User: The target is a PemK/MazF family toxin of a type II toxin-antitoxin system, from an unclassified Paenibacillus.

Target sequence: MSYIPSQGDIIYLDFNPTKGYEQAGHRPAVVVSNNEFHRTGMMMVVPVTNTIQRHPLHIHLNEDNKIKGKIMCEQMKSLDYKARSPYKVDVLPSSILEEVIEIIQSCF

Starting nanobody, numbered sequentially: EVQLVESGGGLVQAGGSLRLSCAASGSISSKNPMGWYRQAPGKQRVVVASILPYGDLYYSNSVKGRFTISRDNAKNTVYLQMNSLKPEDTAVYYCWLMDEDYQNYWGQGTQVTVSS

Modelled complex:
């Protein structure tokens, strides 16, 4: 059986194809959707970047994470996880996950 | 800039073994994840095995217990020992590296063909 997402997982994932300012390429991402949603075969993820440029909707991963960089909350995507073959590489601390979800909620 | 040079592919009978090698050149550290992906005809490229930052290993479920990934940091070389090969393992195998800016580098691929 392939990977089944859990909320808070940090995964490697291919985001291609993309358009415009969307983050492209194979990169780390955070699973932000809950496990009930994953029963649909879909997941909602936000990409991780290592760019230096500051952004009010980006949240830094802390030094305890194996994956480094910033979580780009404004770039949430809904994706078919079976079609993209993601795999888990780390877990986001719950306090950071709560902050990420709060920022995403603030966009509605 | 990073270049990846693969070797070790070929034709083998089911139950056999192959060892793939991938030498990376350029500015690379042991913290850069490296690994192997494969693409079977008509299918998407999928992960086989990875060495993650700080040395953790990942294996896809289809290869656990049969394949072993390892890395020689002094030579910047990653290896994939493939044992108990099955026809389902037939694919082009790609070496992969992700740099500190999350840019991806891929080898040109090496064909592995497992006959029954």
């Amino acid at each position: 059986m392939s990977y089944i997402p859990s909320q808070g997982d940090i995964i490697y994932l291919d985001f291609n194809p993309t358009k415009g300012y969307e983050q492209a390429g194979h990169r780390p991402a955070v699973v932000v959707s809950n496990n009930e949603f994953h029963r649909t075969g879909m997941m909602m993820v936000v990409p991780v970047t290592n760019t230096i440029q500051r952004h009010p909707l980006h949240i830094h991963l802390n030094e305890d994470n194996k994956i480094k960089g910033k979580i780009m909350c404004e770039q949430m995507k809904s994706l078919d996880y079976k079609a993209r073959s993601p795999y888990k590489v780390d877990v986001l601390p719950s306090s950071i996950l709560e902050e990420v979800i709060e920022i995403i909620q603030s966009c509605f | 800039e990073v270049q990846l040079v693969e070797s070790g592919g070929g034709l083998v009978q089911a139950g056999g073994s192959l060892r793939l090698s991938c030498a990376a050149s350029g500015s690379i550290s042991s913290k850069n994840p490296m690994g192997w992906y494969r693409q079977a005809p008509g299918k998407q490229r999928v992960v086989v095995a990875s060495i993650l930052p700080y040395g953790d290993l990942y294996y896809s479920n289809s290869v656990k217990g049969r394949f072993t990934i390892s890395r020689d940091n002094a030579k910047n070389t990653v290896y994939l020992q493939m044992n108990s090969l099955k026809p389902e393992d037939t694919a082009v195998y790609y070496c992969w590296l992700m740099d500190e800016d999350y840019q991806n580098y891929w080898g040109q691929g090496t064909q592995v063909t497992v006959s029954s």

Nothing here is measured: all structures and effects on binding are model predictions.

Summarise the binding consequence of the Y54L/Y102S trial.

Reply: Greatly reduced predicted binding, so the starting design remains the parent, the best so far. Its CDR2 Tyr54 rests on target Lys66, while CDR3 Tyr102 lies against target Arg27, Pro28 and Val48 to Asn50 and hydrogen-bonds to the Lys68 backbone. The variant has no reliable pose. Losing that broad aromatic contact may matter, but the substitutions cannot be separated.

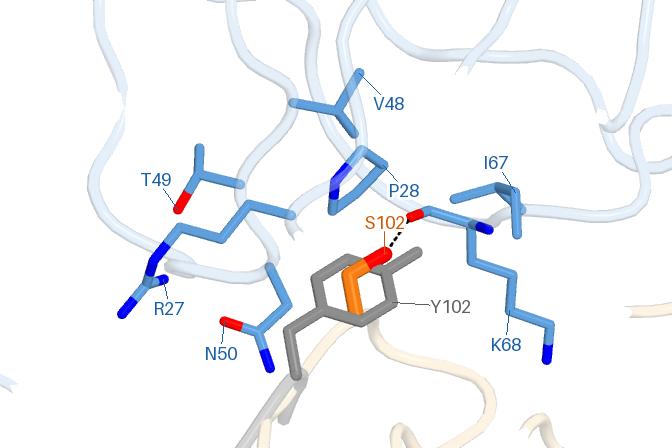
Y102S near target Arg27, Pro28, Val48 to Asn50 and Lys68, with the old side chain gray, the new orange and target residues blue. Only one of the repeated predictions is pictured each time, with dashes for its possible hydrogen bonds; the text counts only contacts that most of the models share.

User: Say what S50R/N104T does to the interaction.

Reply: It is predicted to loosen it severely, and the parent stays. CDR2 Ser50 hydrogen-bonds to target Tyr87, and CDR3 Asn104 to the backbone of target His26. The variant finds no convincing placement. Arginine may be too bulky, or threonine unable to reach that backbone.

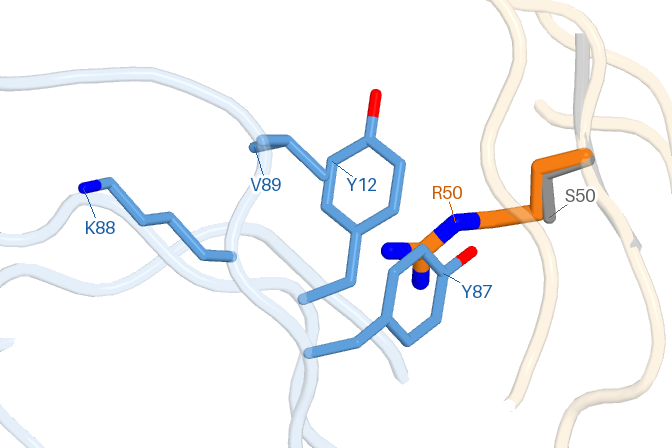
S50R laid onto the earlier pose, near target Tyr12 and Tyr87.

User: Up, down or flat: how does N104Q affect binding?

Reply: Far down in the prediction, so it is dropped. Glutamine keeps the amide of binder Asn104 but is a carbon longer, and the model cannot settle on a pose. The hydrogen bond to target His26 probably depends on asparagine's exact reach.

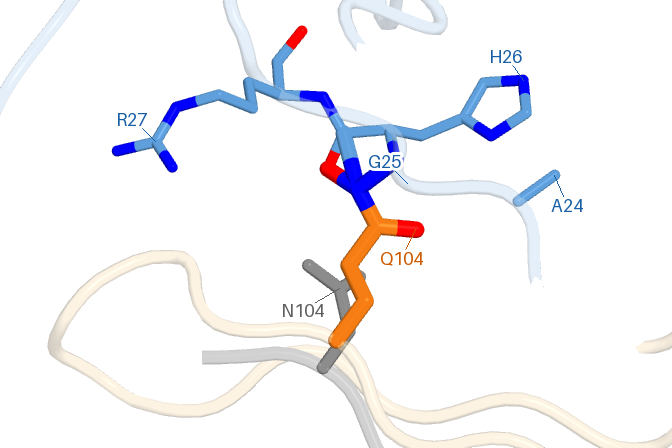
N104Q beside target Gly25, His26 and Arg27.

User: Does D101Y reduce the binder's hold on the target?

Reply: No, the predicted hold becomes firmer, and this is the new parent. CDR3 Asp101 has no consistent contact, and tyrosine only grazes target Asn50, while framework Tyr37 loses its hydrogen bond to target His26. These contacts do not explain the gain.

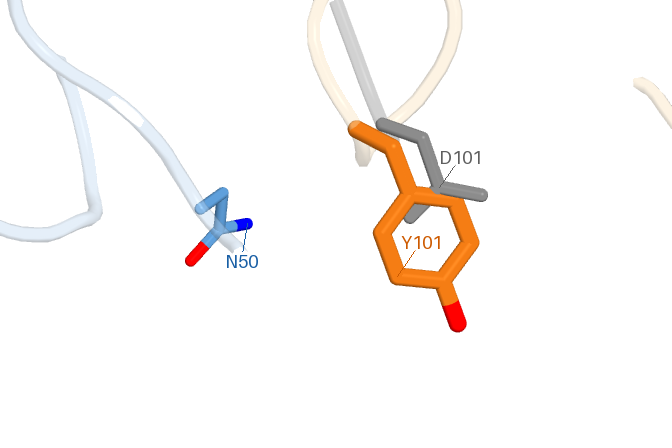
D101Y near target Asn50.

User: Does Y58F improve binding?

Reply: No, predicted binding is about the same, and the parent is kept. Either ring at this CDR2 position lies against target Tyr87, suggesting that the hydroxyl adds little in this parent.

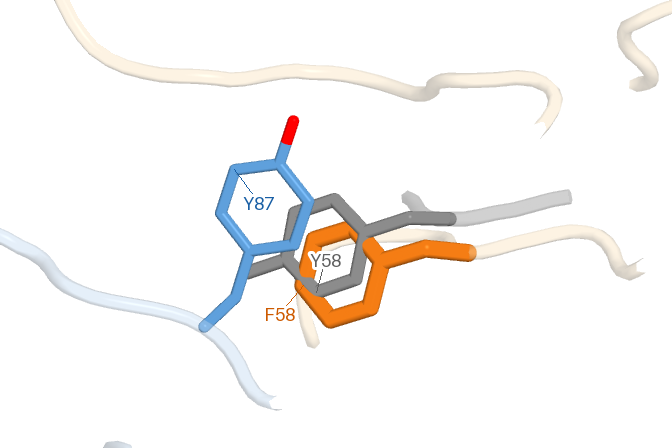
Y58F beside target Tyr87.

User: Summarise the consequence of S50R/N104T now that the binder carries Tyr101.

Reply: Sharply reduced predicted binding again, so the parent stands. The substitutions replace the side chains that hydrogen-bond to target Tyr87 and His26, and no dependable pose emerges. Tyr101 does not rescue the pair.

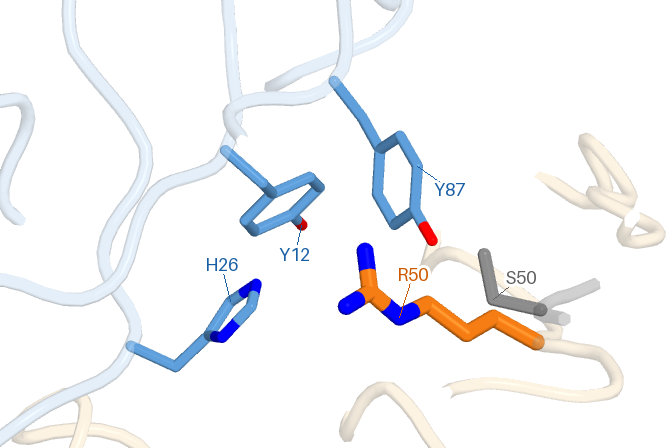
S50R among target Tyr12, His26 and Tyr87.

User: What does L52F do to the interaction?

Reply: It loosens the modelled interaction and is not kept. CDR2 Leu52 nestles against target Tyr12 and Val89, whereas phenylalanine meets Tyr12 and Tyr87 in a shifted pose. Target Tyr87 gains a hydrogen bond from binder Asp56 but loses binder Val47 and its bond to Ser50. The ring seems too large for leucine's place.

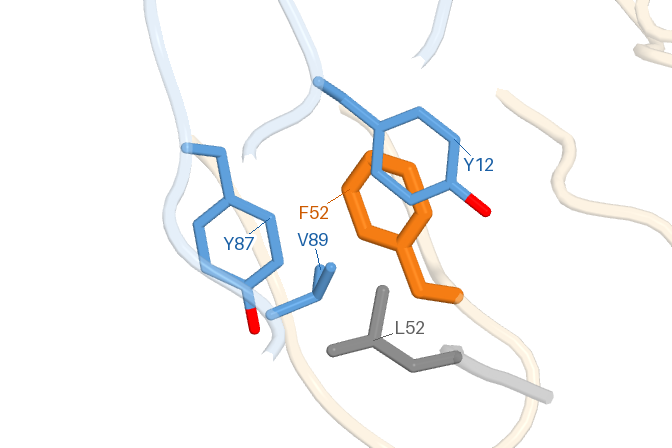
L52F among target Tyr12, Tyr87 and Val89.

User: Is binding up, down or flat with P33S?

Reply: Up, by prediction, making this the parent. CDR1 Pro33 simply rests against target Tyr12. Serine keeps that contact and adds a hydrogen bond, which proline's side chain cannot make and which plausibly explains the gain.

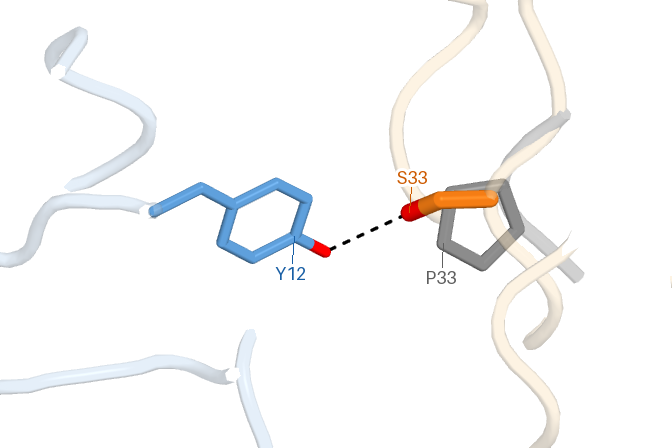
P33S beside target Tyr12.

User: Does Y58F reduce the hold of this parent?

Reply: Yes, the predicted hold is reduced, so Tyr58 stays. The pose shifts, with phenylalanine touching target His26 and Ser85 as well as Tyr87. Binder Tyr37 moves from target His26 to Asp14 and Asn16, and binder Ser33 loses target Tyr12. A substitution that is neutral in one parent can be costly in another.

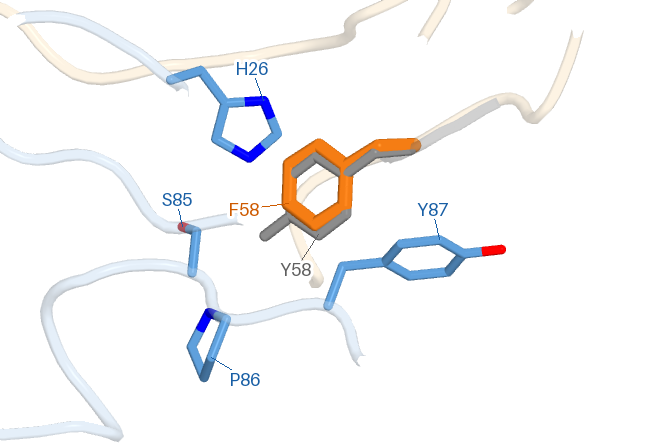
Y58F near target His26, Ser85 and Tyr87, with the old binder laid onto the new pose.

User: Is Y58F/Q103N an improvement?

Reply: No, a large predicted regression, and it is discarded. A similar shift separates binder Ser33 from target Tyr12, and now Phe58 also leaves target Tyr87, touching only His26 and Ser85. Q103N appears to deepen the loss from Y58F, although neither amide at this CDR3 position steadily contacts the target, so any effect is probably indirect.

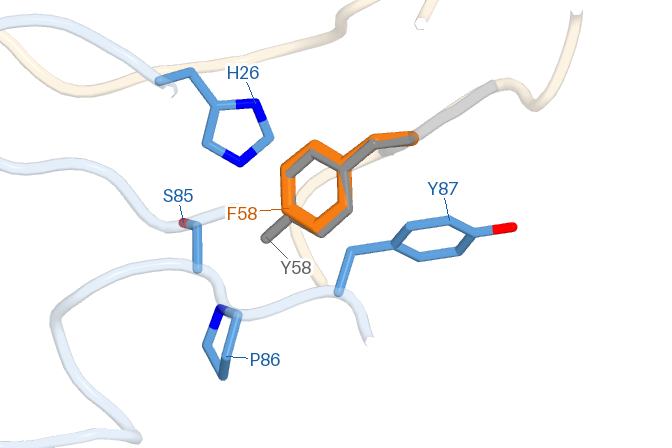
Y58F near target His26, Ser85 and Tyr87, with the old binder laid onto the new pose.

User: Summarise the binding consequence of S33Q/S50N.

Reply: Enhanced predicted binding, and both substitutions join the parent. Binder Gln33 and Asn50 keep the serines' hydrogen bonds to target Tyr12 and Tyr87, respectively, with less packing. The framework engages further: Tyr37 against target Tyr87, Gln44 against Ala83, and the Arg45 backbone bonded to Ser85. The longer amides may seat the binder better, but neither can be credited alone.

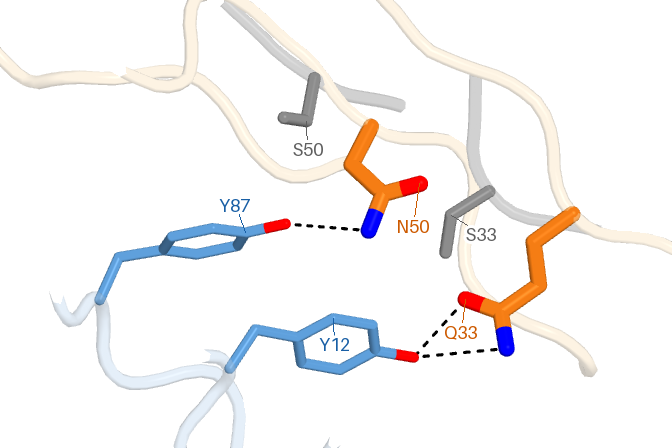
S33Q and S50N with target Tyr12 and Tyr87.

User: Say what Y58K does to the interaction.

Reply: It is expected to loosen it greatly, so the parent stays. Lysine still lies against target Tyr87 and adds a backbone hydrogen bond there, but binder Tyr37 loses Tyr87 and binder Arg45 loses target Ser85. A flexible, charged chain may support the neighbouring framework less well than tyrosine does.

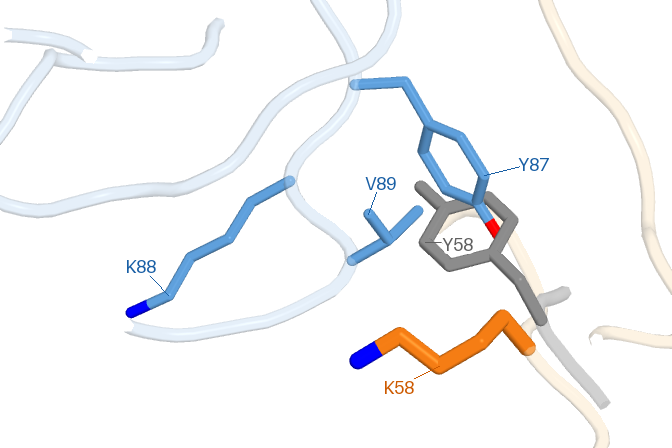
Y58K near target Tyr87, Lys88 and Val89.

User: Up, down or flat for P53A?

Reply: Down, as modelled, so proline is retained. CDR2 Pro53 sits against target Ile67 and Lys68. Alanine only brushes Lys66 and Lys68, and binder Tyr54 loses target Asn65. Proline probably both fills this space and shapes the loop.

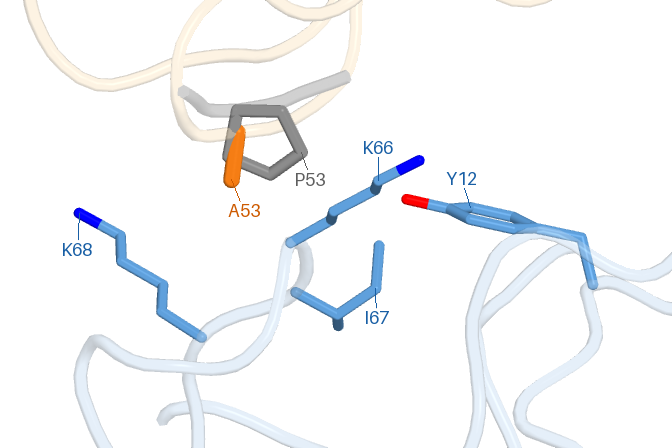
P53A beside target Lys66, Ile67 and Lys68.

User: Does D56R reduce the hold on the target?

Reply: Yes, the predicted hold is much reduced, and the parent stands. CDR2 Asp56 forms a salt bridge with target Lys66. Arginine reverses the charge and lies against target Tyr87 instead, in a shifted pose where binder Gln33 trades target Tyr12 for the His26 backbone. The salt bridge likely helps fix the binder's position.

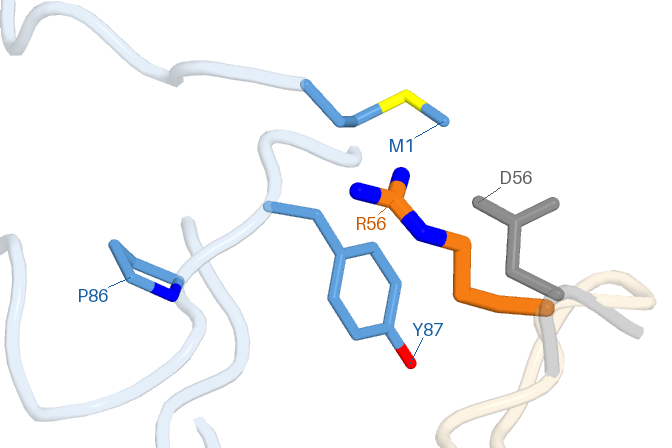
D56R near target Pro86 and Tyr87, with the old binder laid onto the new pose.

User: Does L52Q improve binding?

Reply: No, it is a major predicted regression and is set aside. Binder Leu52 fits among target Tyr12, Lys66 and Val89, while glutamine only skims Tyr12, Tyr87 and Val89. Binder Pro53 also loses target Ile67. Together with L52F, this suggests the site needs both leucine's nonpolar character and its size.

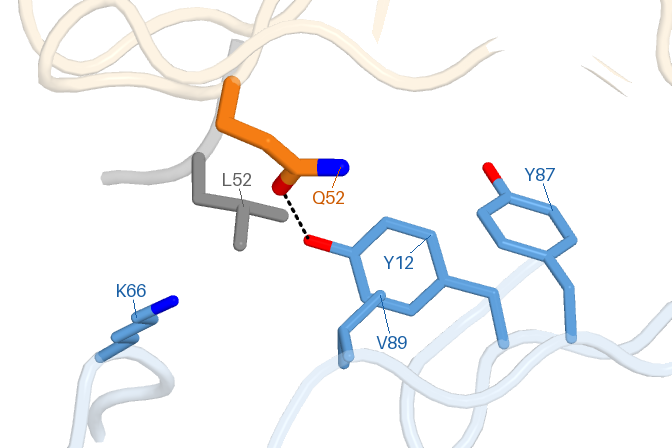
L52Q among target Tyr12, Lys66, Tyr87 and Val89.

User: Summarise the binding consequence of D56L.

Reply: Greatly reduced predicted binding, leaving the parent in place. Leucine is close to aspartate in shape but cannot form the salt bridge with target Lys66, and no trustworthy pose results. Since removing and reversing the charge both cost heavily, the acid itself seems important.

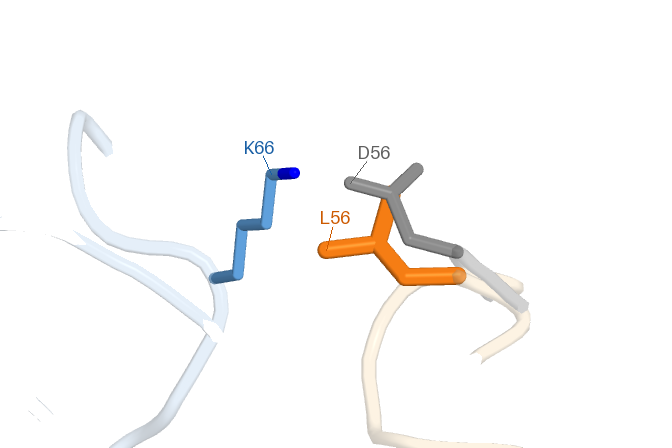
D56L laid onto the earlier pose, near target Lys66.

User: What does Q33H/Y102F do to the interaction?

Reply: It markedly loosens the predicted interaction, and neither substitution is kept. Binder His33 preserves the hydrogen bond to target Tyr12 and adds packing. Phe102 keeps tyrosine's ring contacts, but the hydrogen bonds to target Arg27 and the Lys68 backbone disappear, and binder Pro53 loses Lys68. The missing hydroxyl is a plausible cause, though histidine's bulk could contribute.

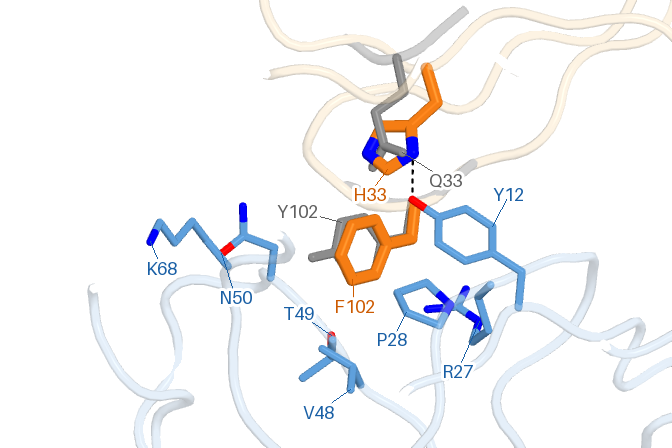
Q33H and Y102F with target Tyr12, Arg27, Pro28, Val48 to Asn50 and Lys68.

User: Does P53R send binding up, down or leave it flat?

Reply: Steeply down in the model, so the parent is unchanged. Arginine gives up proline's contact with target Ile67 and brings a positive charge close to Lys68. Binder Leu52 and Tyr54 lose target Lys66 and Asn65, respectively. Repulsion on top of losing proline may explain why this fares worse than alanine.

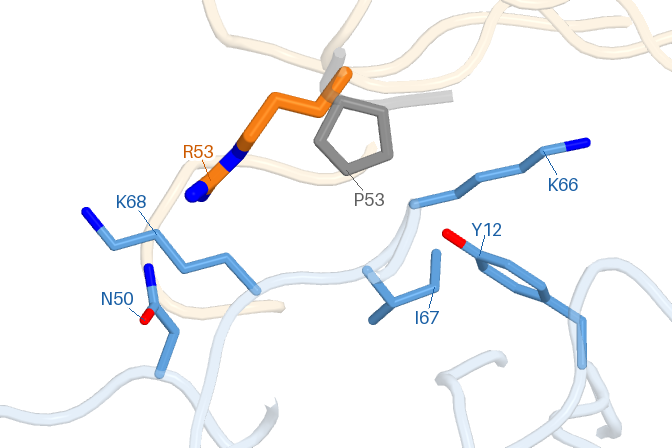
P53R near target Lys66, Ile67 and Lys68.

User: Does Q33P/Q103N reduce the binder's hold?

Reply: Yes, the predicted hold is far weaker, and the parent stays. Proline loses the hydrogen bond to target Tyr12 and scarcely reaches it, while binder Tyr37 and Gln44 lose target Tyr87 and packing on Ala83. This fits the earlier gain from P33S, but Q103N may share the blame despite making no steady contact.

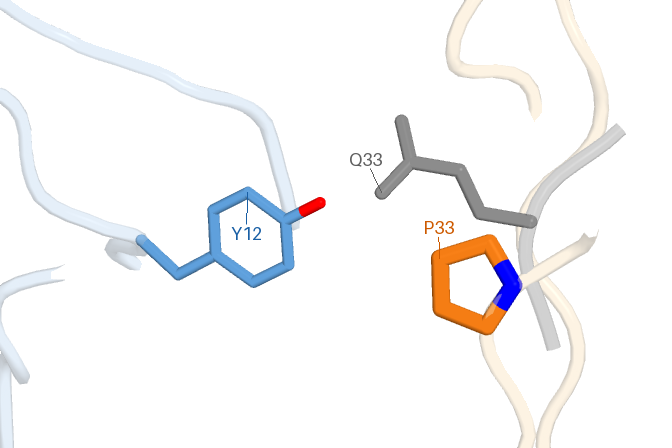
Q33P beside target Tyr12.

User: Which design is best overall?

Reply: The one carrying P33Q/S50N/D101Y. It is predicted to bind far better than the start, with moderate confidence in its interface.

Its sequence: EVQLVESGGGLVQAGGSLRLSCAASGSISSKNQMGWYRQAPGKQRVVVANILPYGDLYYSNSVKGRFTISRDNAKNTVYLQMNSLKPEDTAVYYCWLMDEYYQNYWGQGTQVTVSS

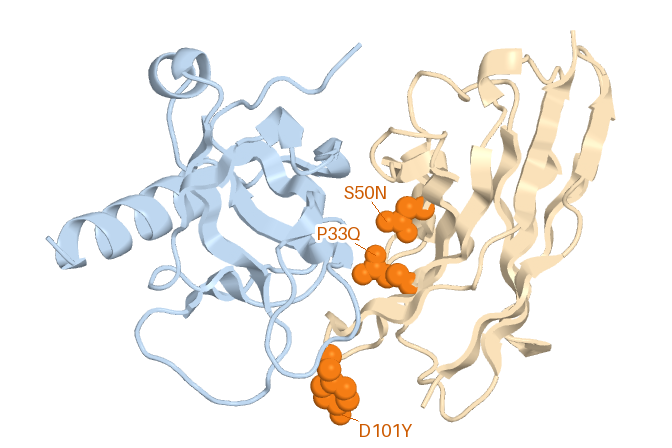
The final complex, with the target pale blue, the binder pale orange and side chains that differ from the start as orange spheres.

User: What does this target want from a binder?

Reply: The predictions favor modest polar side chains facing the target's Tyr12 and Tyr87, best as binder Gln33 and Asn50 together. Binder Tyr58 and framework Tyr37 and Val47 also flank target Tyr87, while Gln44 and Arg45 meet the target around Ala83 and Ser85.

In CDR2, they favor nonpolar Leu52 against target Tyr12 and Val89, rigid Pro53 against Ile67 and Lys68, and acidic Asp56 opposite Lys66. In CDR3, they favor the short amide of Asn104 at the target's His26 backbone and Tyr101, for reasons the contacts leave open. Tyr102 spans target Pro28, Val48 to Asn50 and Lys68 and looks worth keeping, though it is only ever changed alongside another residue.

They argue against positive charge at binder positions 53, 56 and 58, losing the acid at 56, a bulkier or polar residue at 52, proline at 33 and a longer amide at 104. Even removing the hydroxyl of binder Tyr58 can move the whole pose.